# Reading an antibody interface on a DUF2442 protein

The surface this antibody covers is mostly loops, edged by strand and helix, with aromatic side chains lying among acidic ones. It belongs to a DUF2442 domain-containing protein from Bacteroidota, and the sequence shown may be a single domain of it.

Target: MGENTRAKDKGEKRKNHQKNVNLQVVTAKWIEGYKIQIGFNDVSQQLVDFGPYLATHSHPYIDPYKELDQFKTFHIDRGNLVWGEDWDMIFPTWKLHRGYL

Starting antibody Fv: VH: QVQLVQSGAEVKKPGSSVKVSCKASGYTFTGYSINWVRQAPGQGLEWMGRVRFDKGLTDYAEKFKKRVTITADKSTSTAYMELSSLRSEDTAVYYCARIAVRESDGDYWGQGTLVTVSS VL: EIVLTQSPDFQSVTPKEKVTITCSANSALDFVYWYQQKPDQSPKLWVHGTSNLESGVPSRFSGSGSGTDFTLTINSLEAEDAATYYCHHIFSSPFTFGGGTKVEIK

Co-folded model of the target and the binder:
């Protein structure tokens, strides 16, 4: 969770009072299937369903995460929701924030 | 410390192939990719593709997909880029790079390999 | 494919003056990277995550932007800042670079 906001220590104060700074994912919780409840630095939340994206895209870097146990290995890195240590799969945070990919 | 050392400059004839090596040291290679980027004289940087060492997964820019083969040999910590059917337009410096995506990572580039394609 | 368009292609700037380099994407991005490249050298990562200066980068550099529009600024140009600057993204393959902005001392 967002302890990786060191450069963001000043940004966290600004996050509380400023919404035009880059959107960041601050929380992410697996709910069911390919759905993740995502919280953002503007205090908003979205339940995002990754199922449609995974069903319609095929790529060697993406395909492993179609397995549910692998899908659930997401983590937050520098305000981004990512899969894999080398960011095998990543989504622009503005798409997560709007609630659909 | 991470170091990427590339093979030396090459002069090639049109229609031939070139295979550039990129030896990585000073890092465990599980979970990261080596990218290949080229730069023609006086031109910008052009991403060609990448390979993930641990699984050999590859990802190619469409422009190069039919002519490039990117491989990795875990046992020697070496990535390779082979470009076939060379044309004069392929004259460029070819770089390998580990581009930083993780917070704790540095960004590391090889020294570049000049490939000259001329009659 | 995400296309990064840099502007201007070239700037000749008086020392101590401000340099502004823009990078526009055809699809919104969370961040861009900026690279500095001097003649006959490998590119160097200069700014990561839009605004985070790499170690050793002088504080006269700053990065900003969001969505589709990103900016690299040199507040007061120094001679050693003459180089070509590239923006770069990692959000979908291919991981394209901007066309570059060459900065010279006038």
């Amino acid at each position: 969770m967002g302890e990786n906001t060191r450069a963001k220590d000043k940004g966290e104060k600004r996050k509380n009072h400023q919404k035009n700074v880059n959107l960041q994912v601050v929380t992410a919780k697996w709910i069911e299937g390919y759905k993740i409840q995502i919280g953002f630095n503007d205090v908003s939340q979205q339940l995002v369903d990754f199922g449609p994206y995974l069903a319609t895209h095929s790529h060697p870097y993406i395909d492993p995460y179609k397995e549910l146990d692998q899908f659930k290995t997401f983590h937050i890195d520098r305000g981004n929701l990512v899969w894999g240590e080398d960011w095998d799969m990543i989504f622009p945070t503005w798409k997560l924030h709007r609630g659909y990919l | 410390q991470v170091q990427l050392v590339q093979s030396g400059a090459e002069v090639k004839k049109p229609g031939s192939s070139v295979k550039v090596s990129c030896k990585a040291s000073g890092y465990t290679f599980t979970g990261y990719s080596i990218n290949w980027v080229r730069q023609a004289p006086g031109q910008g940087l052009e991403w060609m593709g990448r390979v993930r060492f641990d699984k050999g997964l590859t990802d190619y820019a469409e422009k190069f997909k039919k002519r490039v083969t990117i491989t990795a040999d875990k046992s020697t910590s070496t990535a390779y880029m082979e470009l076939s059917s060379l044309r004069s337009e392929d004259t460029a410096v070819y770089y390998c790079a580990r581009i930083a995506v993780r917070e704790s990572d540095g960004d590391y580039w090889g020294q570049g390999t000049l490939v000259t394609v001329s009659s | 494919e995400i296309v990064l368009t840099q502007s201007p292609d070239f700037q000749s700037v008086t020392p101590k003056e401000k340099v502004t380099i823009t990078c526009s994407a055809n699809s919104a991005l969370d961040f861009v990277y900026w690279y500095q490249q001097k003649p006959d050298q490998s590119p160097k990562l200069w700014v990561h995550g839009t605004s985070n200066l790499e170690s050793g980068v002088p504080s006269r550099f700053s990065g900003s932007g969001s969505g589709t529009d990103f900016t690299l600024t040199i507040n007061s140009l120094e001679a050693e800042d003459a180089a070509t600057y590239y923006c770069h993204h990692i959000f979908s393959s291919p991981f394209t670079f901007g066309g570059g902005t060459k900065v010279e001392i006038k």

All structures and effects described here come from computer prediction rather than measurement. Residues are numbered sequentially along each chain. Antibody residues are marked heavy-chain or light-chain, and unmarked residues belong to the target. Each trial alters the working design, the best so far, and its changes are kept only if the variant ranks higher.

## Trial 1

Problem: What happens when heavy-chain R52L in CDR-H2 is combined with heavy-chain E103W in CDR-H3?

Solution: The variant is predicted to bind worse. Heavy-chain R52 packs on Y61, makes a backbone hydrogen bond with it and forms a salt bridge with D88, while heavy-chain E103 rests against R78. Both changes remove a charge that complements the target, but the variant has no reliable pose to show which matters.

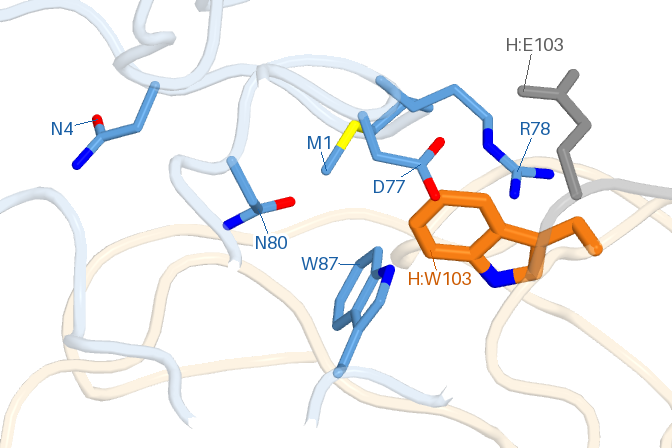
Heavy-chain E103W near D77, R78, N80 and W87, with the old side chain gray, the new one orange and target residues blue. These views use one predicted model apiece and draw its polar contacts as dashes; some don't hold up in repeat predictions, and the text doesn't count them.

## Trial 2

Problem: How does heavy-chain E103A fare alongside light-chain D30N in CDR-L1?

Solution: Predicted binding is weaker. Light-chain D30 hydrogen-bonds to N80 and to T93, including its backbone, and packs on P92 and T93. Asparagine replaces an acceptor oxygen with a donor group, while alanine probably falls short of R78. Either could hurt, and the new contacts are uncertain.

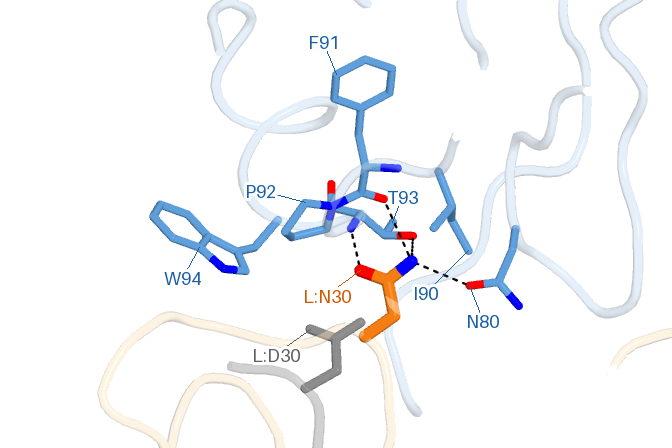
Light-chain D30N beside N80, P92, T93 and W94.

## Trial 3

Problem: What does heavy-chain G31Y in CDR-H1 do together with heavy-chain R52L?

Solution: The pair ranks far lower, with no dependable pose. Heavy-chain G31 only grazes E85 and D86, and a ring there may crowd the loop. Leucine again cannot form a salt bridge with D88, but neither change is tested alone.

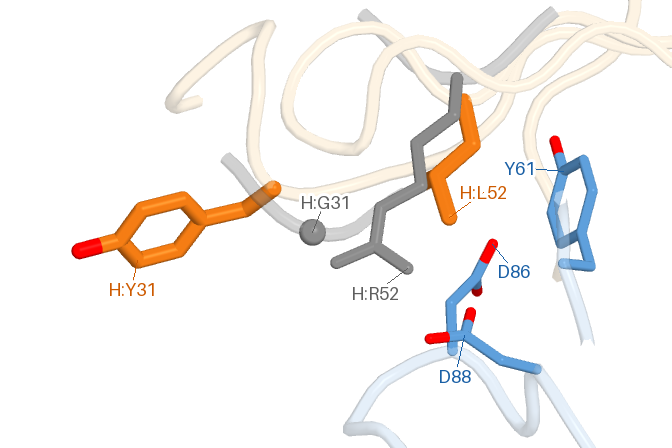
Heavy-chain R52L and G31Y laid onto the earlier pose, near Y61, D86 and D88.

## Trial 4

Problem: Does heavy-chain S33D, in CDR-H1, help or hurt?

Solution: It is strongly disfavored by the calculation. The serine hydrogen-bonds to Y61 and D86, with a further backbone bond to D86. Although the variant cannot be placed reliably, the likely cause is a negative charge next to D86 where a hydrogen-bond donor used to be.

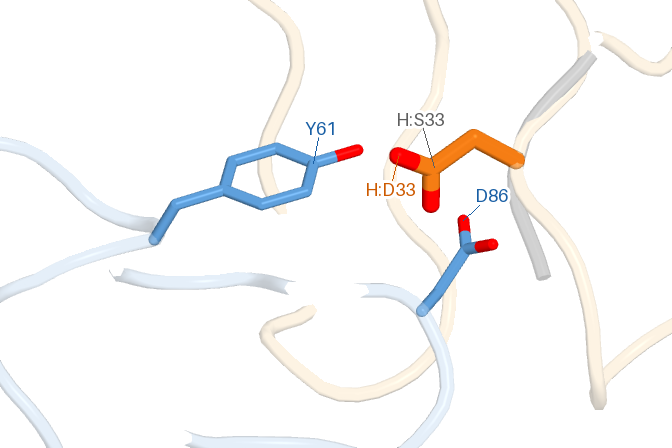
Heavy-chain S33D laid onto the earlier pose, beside Y61 and D86.

## Trial 5

Problem: What follows from heavy-chain V101M in CDR-H3 with light-chain F91V in CDR-L3?

Solution: These changes are predicted to destabilize the complex. Heavy-chain V101 packs on D86 and W87 and makes a backbone hydrogen bond with R78, while light-chain F91 covers I90 and P92. Valine may be too small to replace that ring, though the uncertain pose leaves the methionine's part unknown.

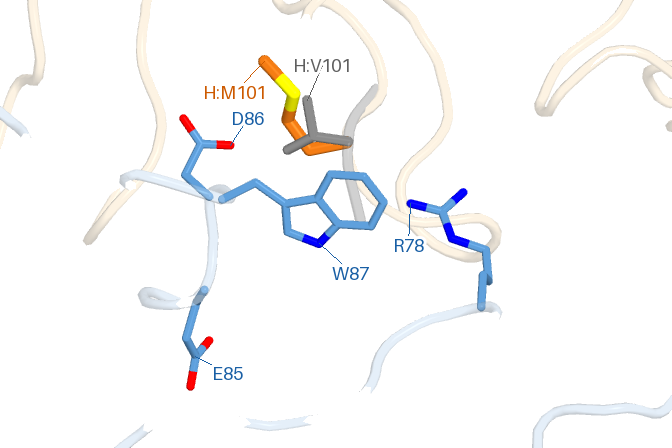
Heavy-chain V101M laid onto the earlier pose, among R78, E85, D86 and W87.

## Trial 6

Problem: What if the same positions receive heavy-chain V101G and light-chain F91S?

Solution: This variant ranks lower, and its docking is unresolved. Glycine has no side chain to lay against W87, and serine offers little nonpolar surface to I90 and P92. Lost packing at either site is a plausible cause.

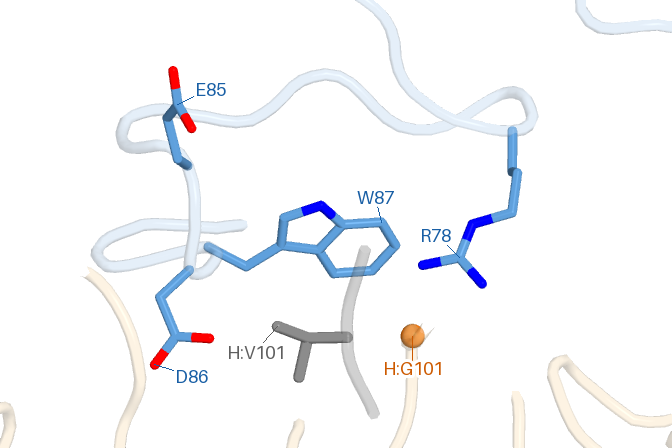
Heavy-chain V101G laid onto the earlier pose, among R78, E85, D86 and W87.

## Trial 7

Problem: How does heavy-chain V101P fare alone?

Solution: It is predicted to bind better and enters the working design. Proline keeps the packing on D86 and W87 but loses the backbone bond to R78. The pose shifts: heavy-chain R98 gains a salt bridge with D86, and heavy-chain R102 trades its packing and salt bridge at E85 for packing on R78 and W87. Heavy-chain S33 loses a hydrogen bond to D86. The benefit may come from this rearrangement or from a stiffer loop.

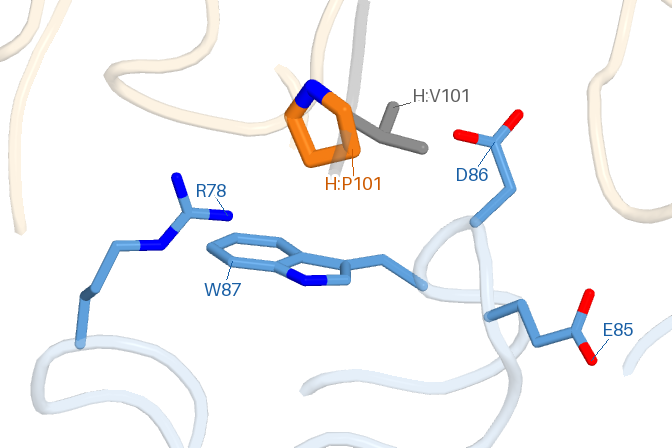
Heavy-chain V101P among R78, E85, D86 and W87.

## Trial 8

Problem: What is the effect of heavy-chain P101R with heavy-chain S104D, both in CDR-H3?

Solution: Predicted binding is stronger, so both are carried forward. Arginine packs on D86 and W87, and the backbone bond to R78 returns. The pose shifts again, heavy-chain S33 and R102 recover their contacts with D86 and E85, and the contacts gained in trial 7 disappear. Heavy-chain position 104 goes from brushing R78 to having no persistent contact. A positive charge plausibly suits this acidic loop, but the two changes cannot be separated.

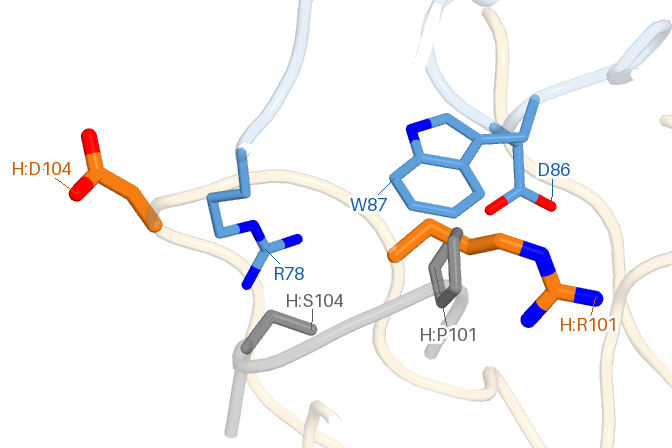
Heavy-chain P101R and S104D near R78, D86 and W87.

## Trial 9

Problem: How does heavy-chain S33N combine with heavy-chain R101P?

Solution: The combination is predicted to bind far worse. Asparagine keeps the serine's hydrogen bonds and adds packing on Y61, while proline retains the arginine's contacts with R78, D86 and W87. The pose shifts and a positive charge is lost, but the contacts themselves do not explain the drop.

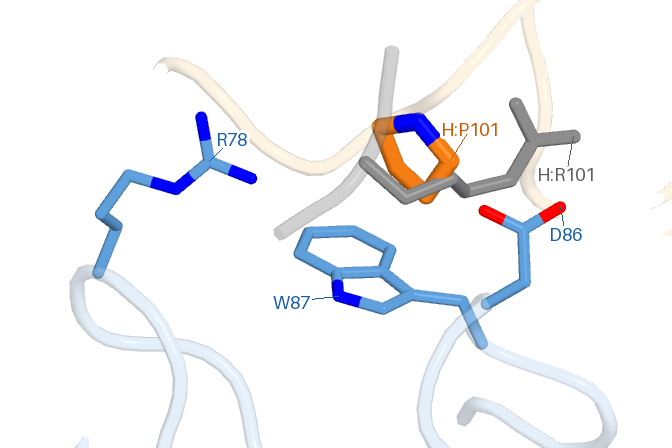
Heavy-chain R101P near R78, D86 and W87.

## Trial 10

Problem: What comes of heavy-chain L57F in CDR-H2 with light-chain F91Y?

Solution: Predicted binding is much weaker, and no trustworthy pose emerges. Heavy-chain L57 fits against P60 and Y61, where a ring may be too bulky. Tyrosine adds a hydroxyl to the light-chain ring facing nonpolar I90 and P92. Either mismatch could be responsible.

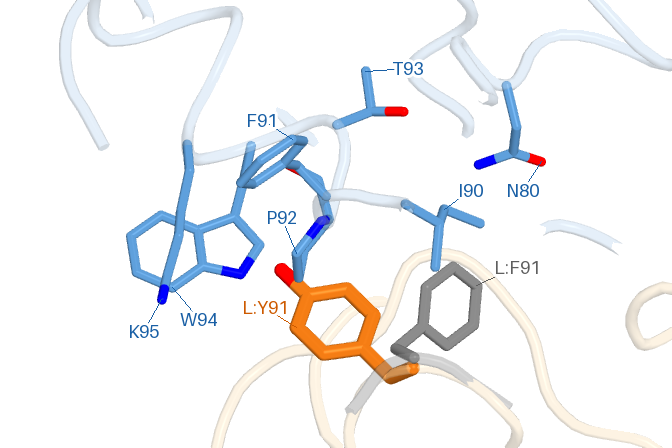
Light-chain F91Y laid onto the earlier pose, near I90, F91, P92 and W94.

## Trial 11

Problem: What happens when heavy-chain S33N is paired with heavy-chain R52N?

Solution: The pair is favored by the calculation and joins the working design. Heavy-chain N33 bonds to Y61 and D86 and adds packing on Y61. Heavy-chain N52 keeps the arginine's contacts with Y61 but gives up D88. Heavy-chain K55 takes over that salt bridge and hydrogen-bonds to Y65, while heavy-chain L57 gains a backbone bond to Y61.

The shorter residue may make room for the lysine. Since heavy-chain S33N also appears in trial 9, its value may depend on the changes that accompany it.

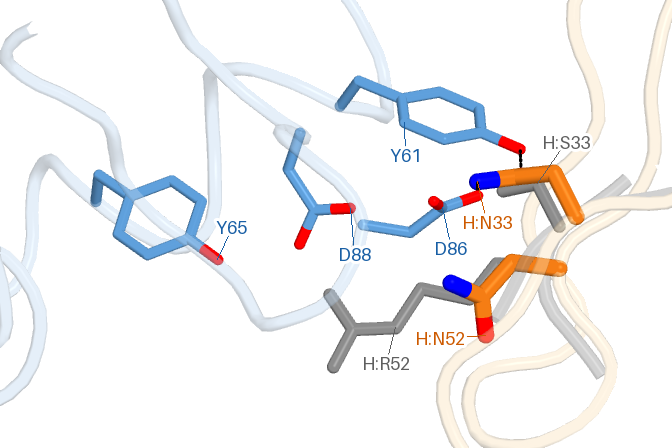
Heavy-chain S33N and R52N with Y61, Y65, D86 and D88.

## Trial 12

Problem: Does heavy-chain T30E, in CDR-H1, make a difference?

Solution: It ranks lower. Threonine and glutamate both make only marginal contact with E85, so the contacts offer no explanation. Longer-range repulsion from the acidic loop is one possibility.

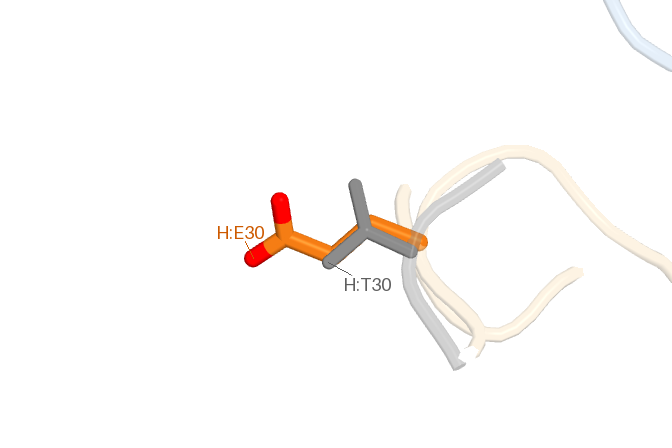
Heavy-chain T30E, with no target residue close enough to be drawn.

## Trial 13

Problem: How do heavy-chain T58V and D59Y, neighbors in CDR-H2, fare together?

Solution: They are predicted to destabilize the complex greatly, leaving its geometry uncertain. Heavy-chain T58 only skims P60 and Y61, whereas heavy-chain D59 hydrogen-bonds to H59 and packs on H59 and Y61. Replacing that compact acceptor with a large ring seems the likelier cause, though it is not isolated.

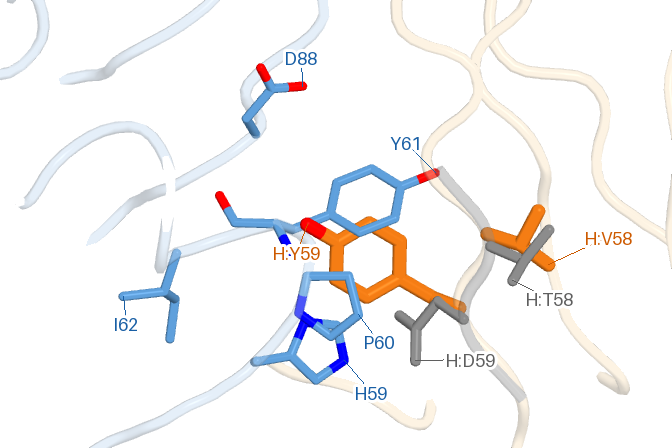
Heavy-chain D59Y and T58V laid onto the earlier pose, near H59, P60 and Y61.

## Trial 14

Problem: What does heavy-chain T58N do by itself?

Solution: The calculation disfavors it. Like threonine, asparagine lies at the fringe of P60 and Y61, and it also grazes H59. No lost contact accounts for the result, which may reflect an effect on the shape of CDR-H2.

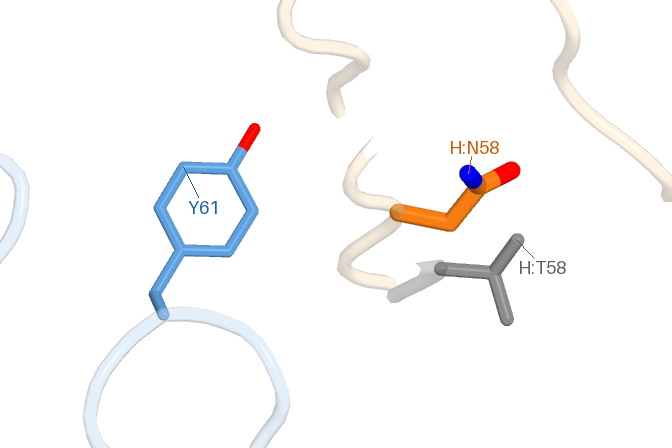
Heavy-chain T58N near Y61.

## Trial 15

Problem: What results from light-chain S27Y and F31R, both in CDR-L1?

Solution: The variant ranks much lower. The tyrosine turns a glancing contact with W94 into packing on W94 and K95, plus a hydrogen bond to K95. The arginine, however, loses the phenylalanine's packing on W87 and sits loosely near R78 and N80.

As the pose shifts, heavy-chain R102 packs on W87, but heavy-chain R101 loses its backbone bond to R78 and light-chain D30 its bond to N80. Gains at the edge apparently fail to offset losses at the center.

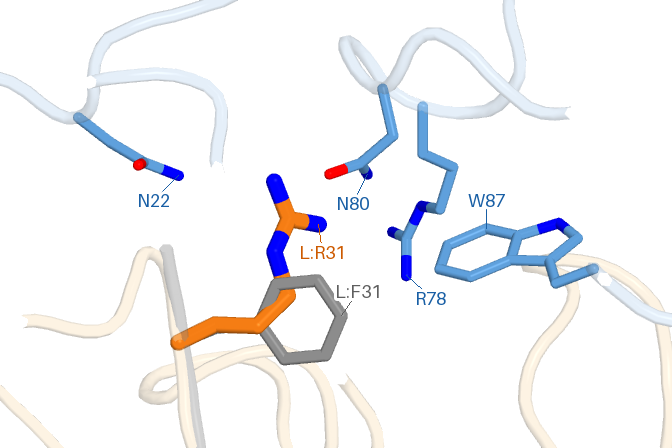
Light-chain F31R near N22, R78, N80 and W87.

## Trial 16

Problem: What is the effect of light-chain D30Y alone?

Solution: It is predicted to bind far worse, with no credible pose. The aspartate's small carboxylate bonds to both N80 and T93, an arrangement that a bulky tyrosine probably cannot reproduce. This single change shows that the position is sensitive.

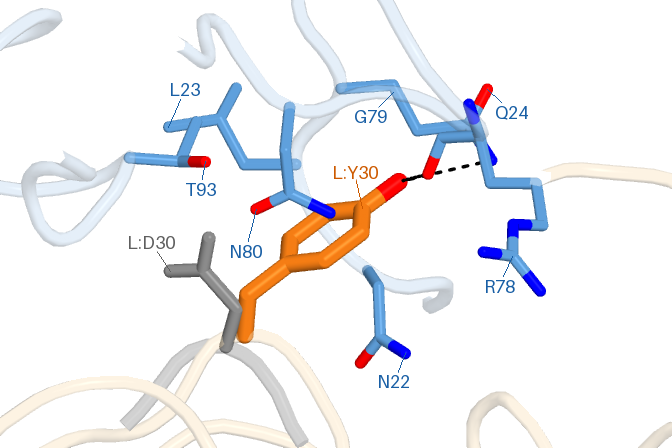
Light-chain D30Y laid onto the earlier pose, near N22, R78, N80 and T93.

## Trial 17

Problem: How does heavy-chain N52S fare with heavy-chain R102D in CDR-H3?

Solution: Predicted binding is far weaker. Serine loses the asparagine's packing and backbone bond with Y61. In the working design, heavy-chain R102 packs on D77, makes a backbone bond with R78 and hydrogen-bonds to the E85 backbone. Aspartate loses these contacts and brings a like charge close to D77. Both changes may contribute.

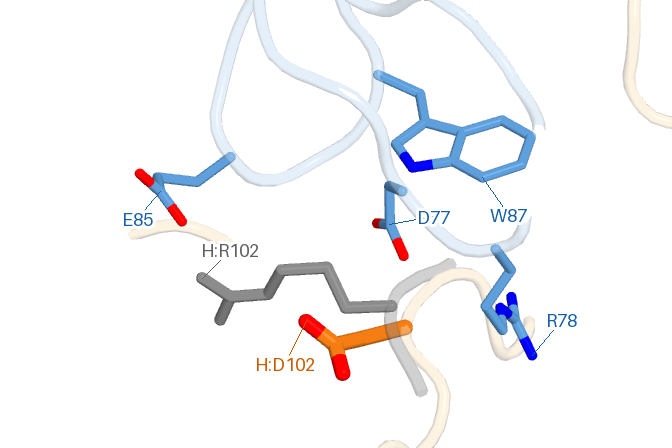
Heavy-chain R102D among D77, R78, E85 and W87.

## What this target wants from a binder

The best design comes from trial 11 and carries heavy-chain S33N, R52N, V101R and S104D. It ranks far higher than the start, and its predicted interface is moderately confident.

Final design: VH: QVQLVQSGAEVKKPGSSVKVSCKASGYTFTGYNINWVRQAPGQGLEWMGRVNFDKGLTDYAEKFKKRVTITADKSTSTAYMELSSLRSEDTAVYYCARIARREDDGDYWGQGTLVTVSS VL: EIVLTQSPDFQSVTPKEKVTITCSANSALDFVYWYQQKPDQSPKLWVHGTSNLESGVPSRFSGSGSGTDFTLTINSLEAEDAATYYCHHIFSSPFTFGGGTKVEIK

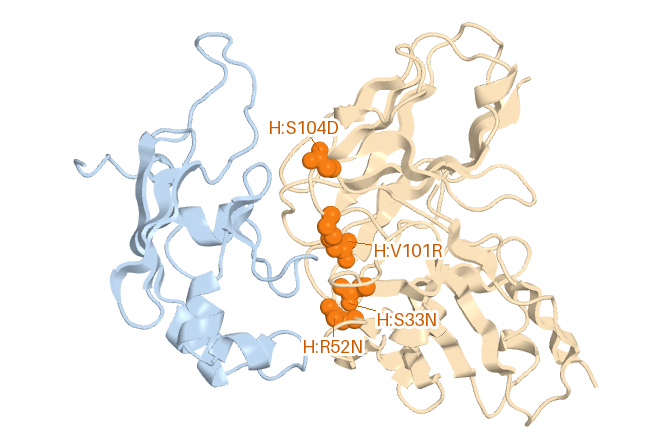
The final complex, with the target pale blue, the binder pale orange and side chains that differ from the start as orange spheres.

Around Y61, the predictions favor compact polar residues, with asparagine at heavy-chain 33 and 52 as a pair and heavy-chain D59 bonding to H59. Heavy-chain R50 and L57 complete the packing, and heavy-chain K55 supplies the positive charge for D88.

Along D77, R78 and the loop from E85 to W87, they favor arginines at heavy-chain 101 and 102, with heavy-chain E103 against R78. On the light chain, they favor keeping D30 as a small acceptor for N80 and T93, with A28 against W94. Nonpolar side chains do the rest: light-chain F31 and I90 cover W87, and light-chain F91 meets the target's I90.

The predictions disfavor new acids facing the acidic patch, as at heavy-chain 33 and probably 102, and a large ring at light-chain 30. Combined changes also suggest avoiding rings at heavy-chain 57 and 59 and keeping both light-chain phenylalanines. Even heavy-chain T30 and T58, which hardly meet the target, are favored over the replacements tried.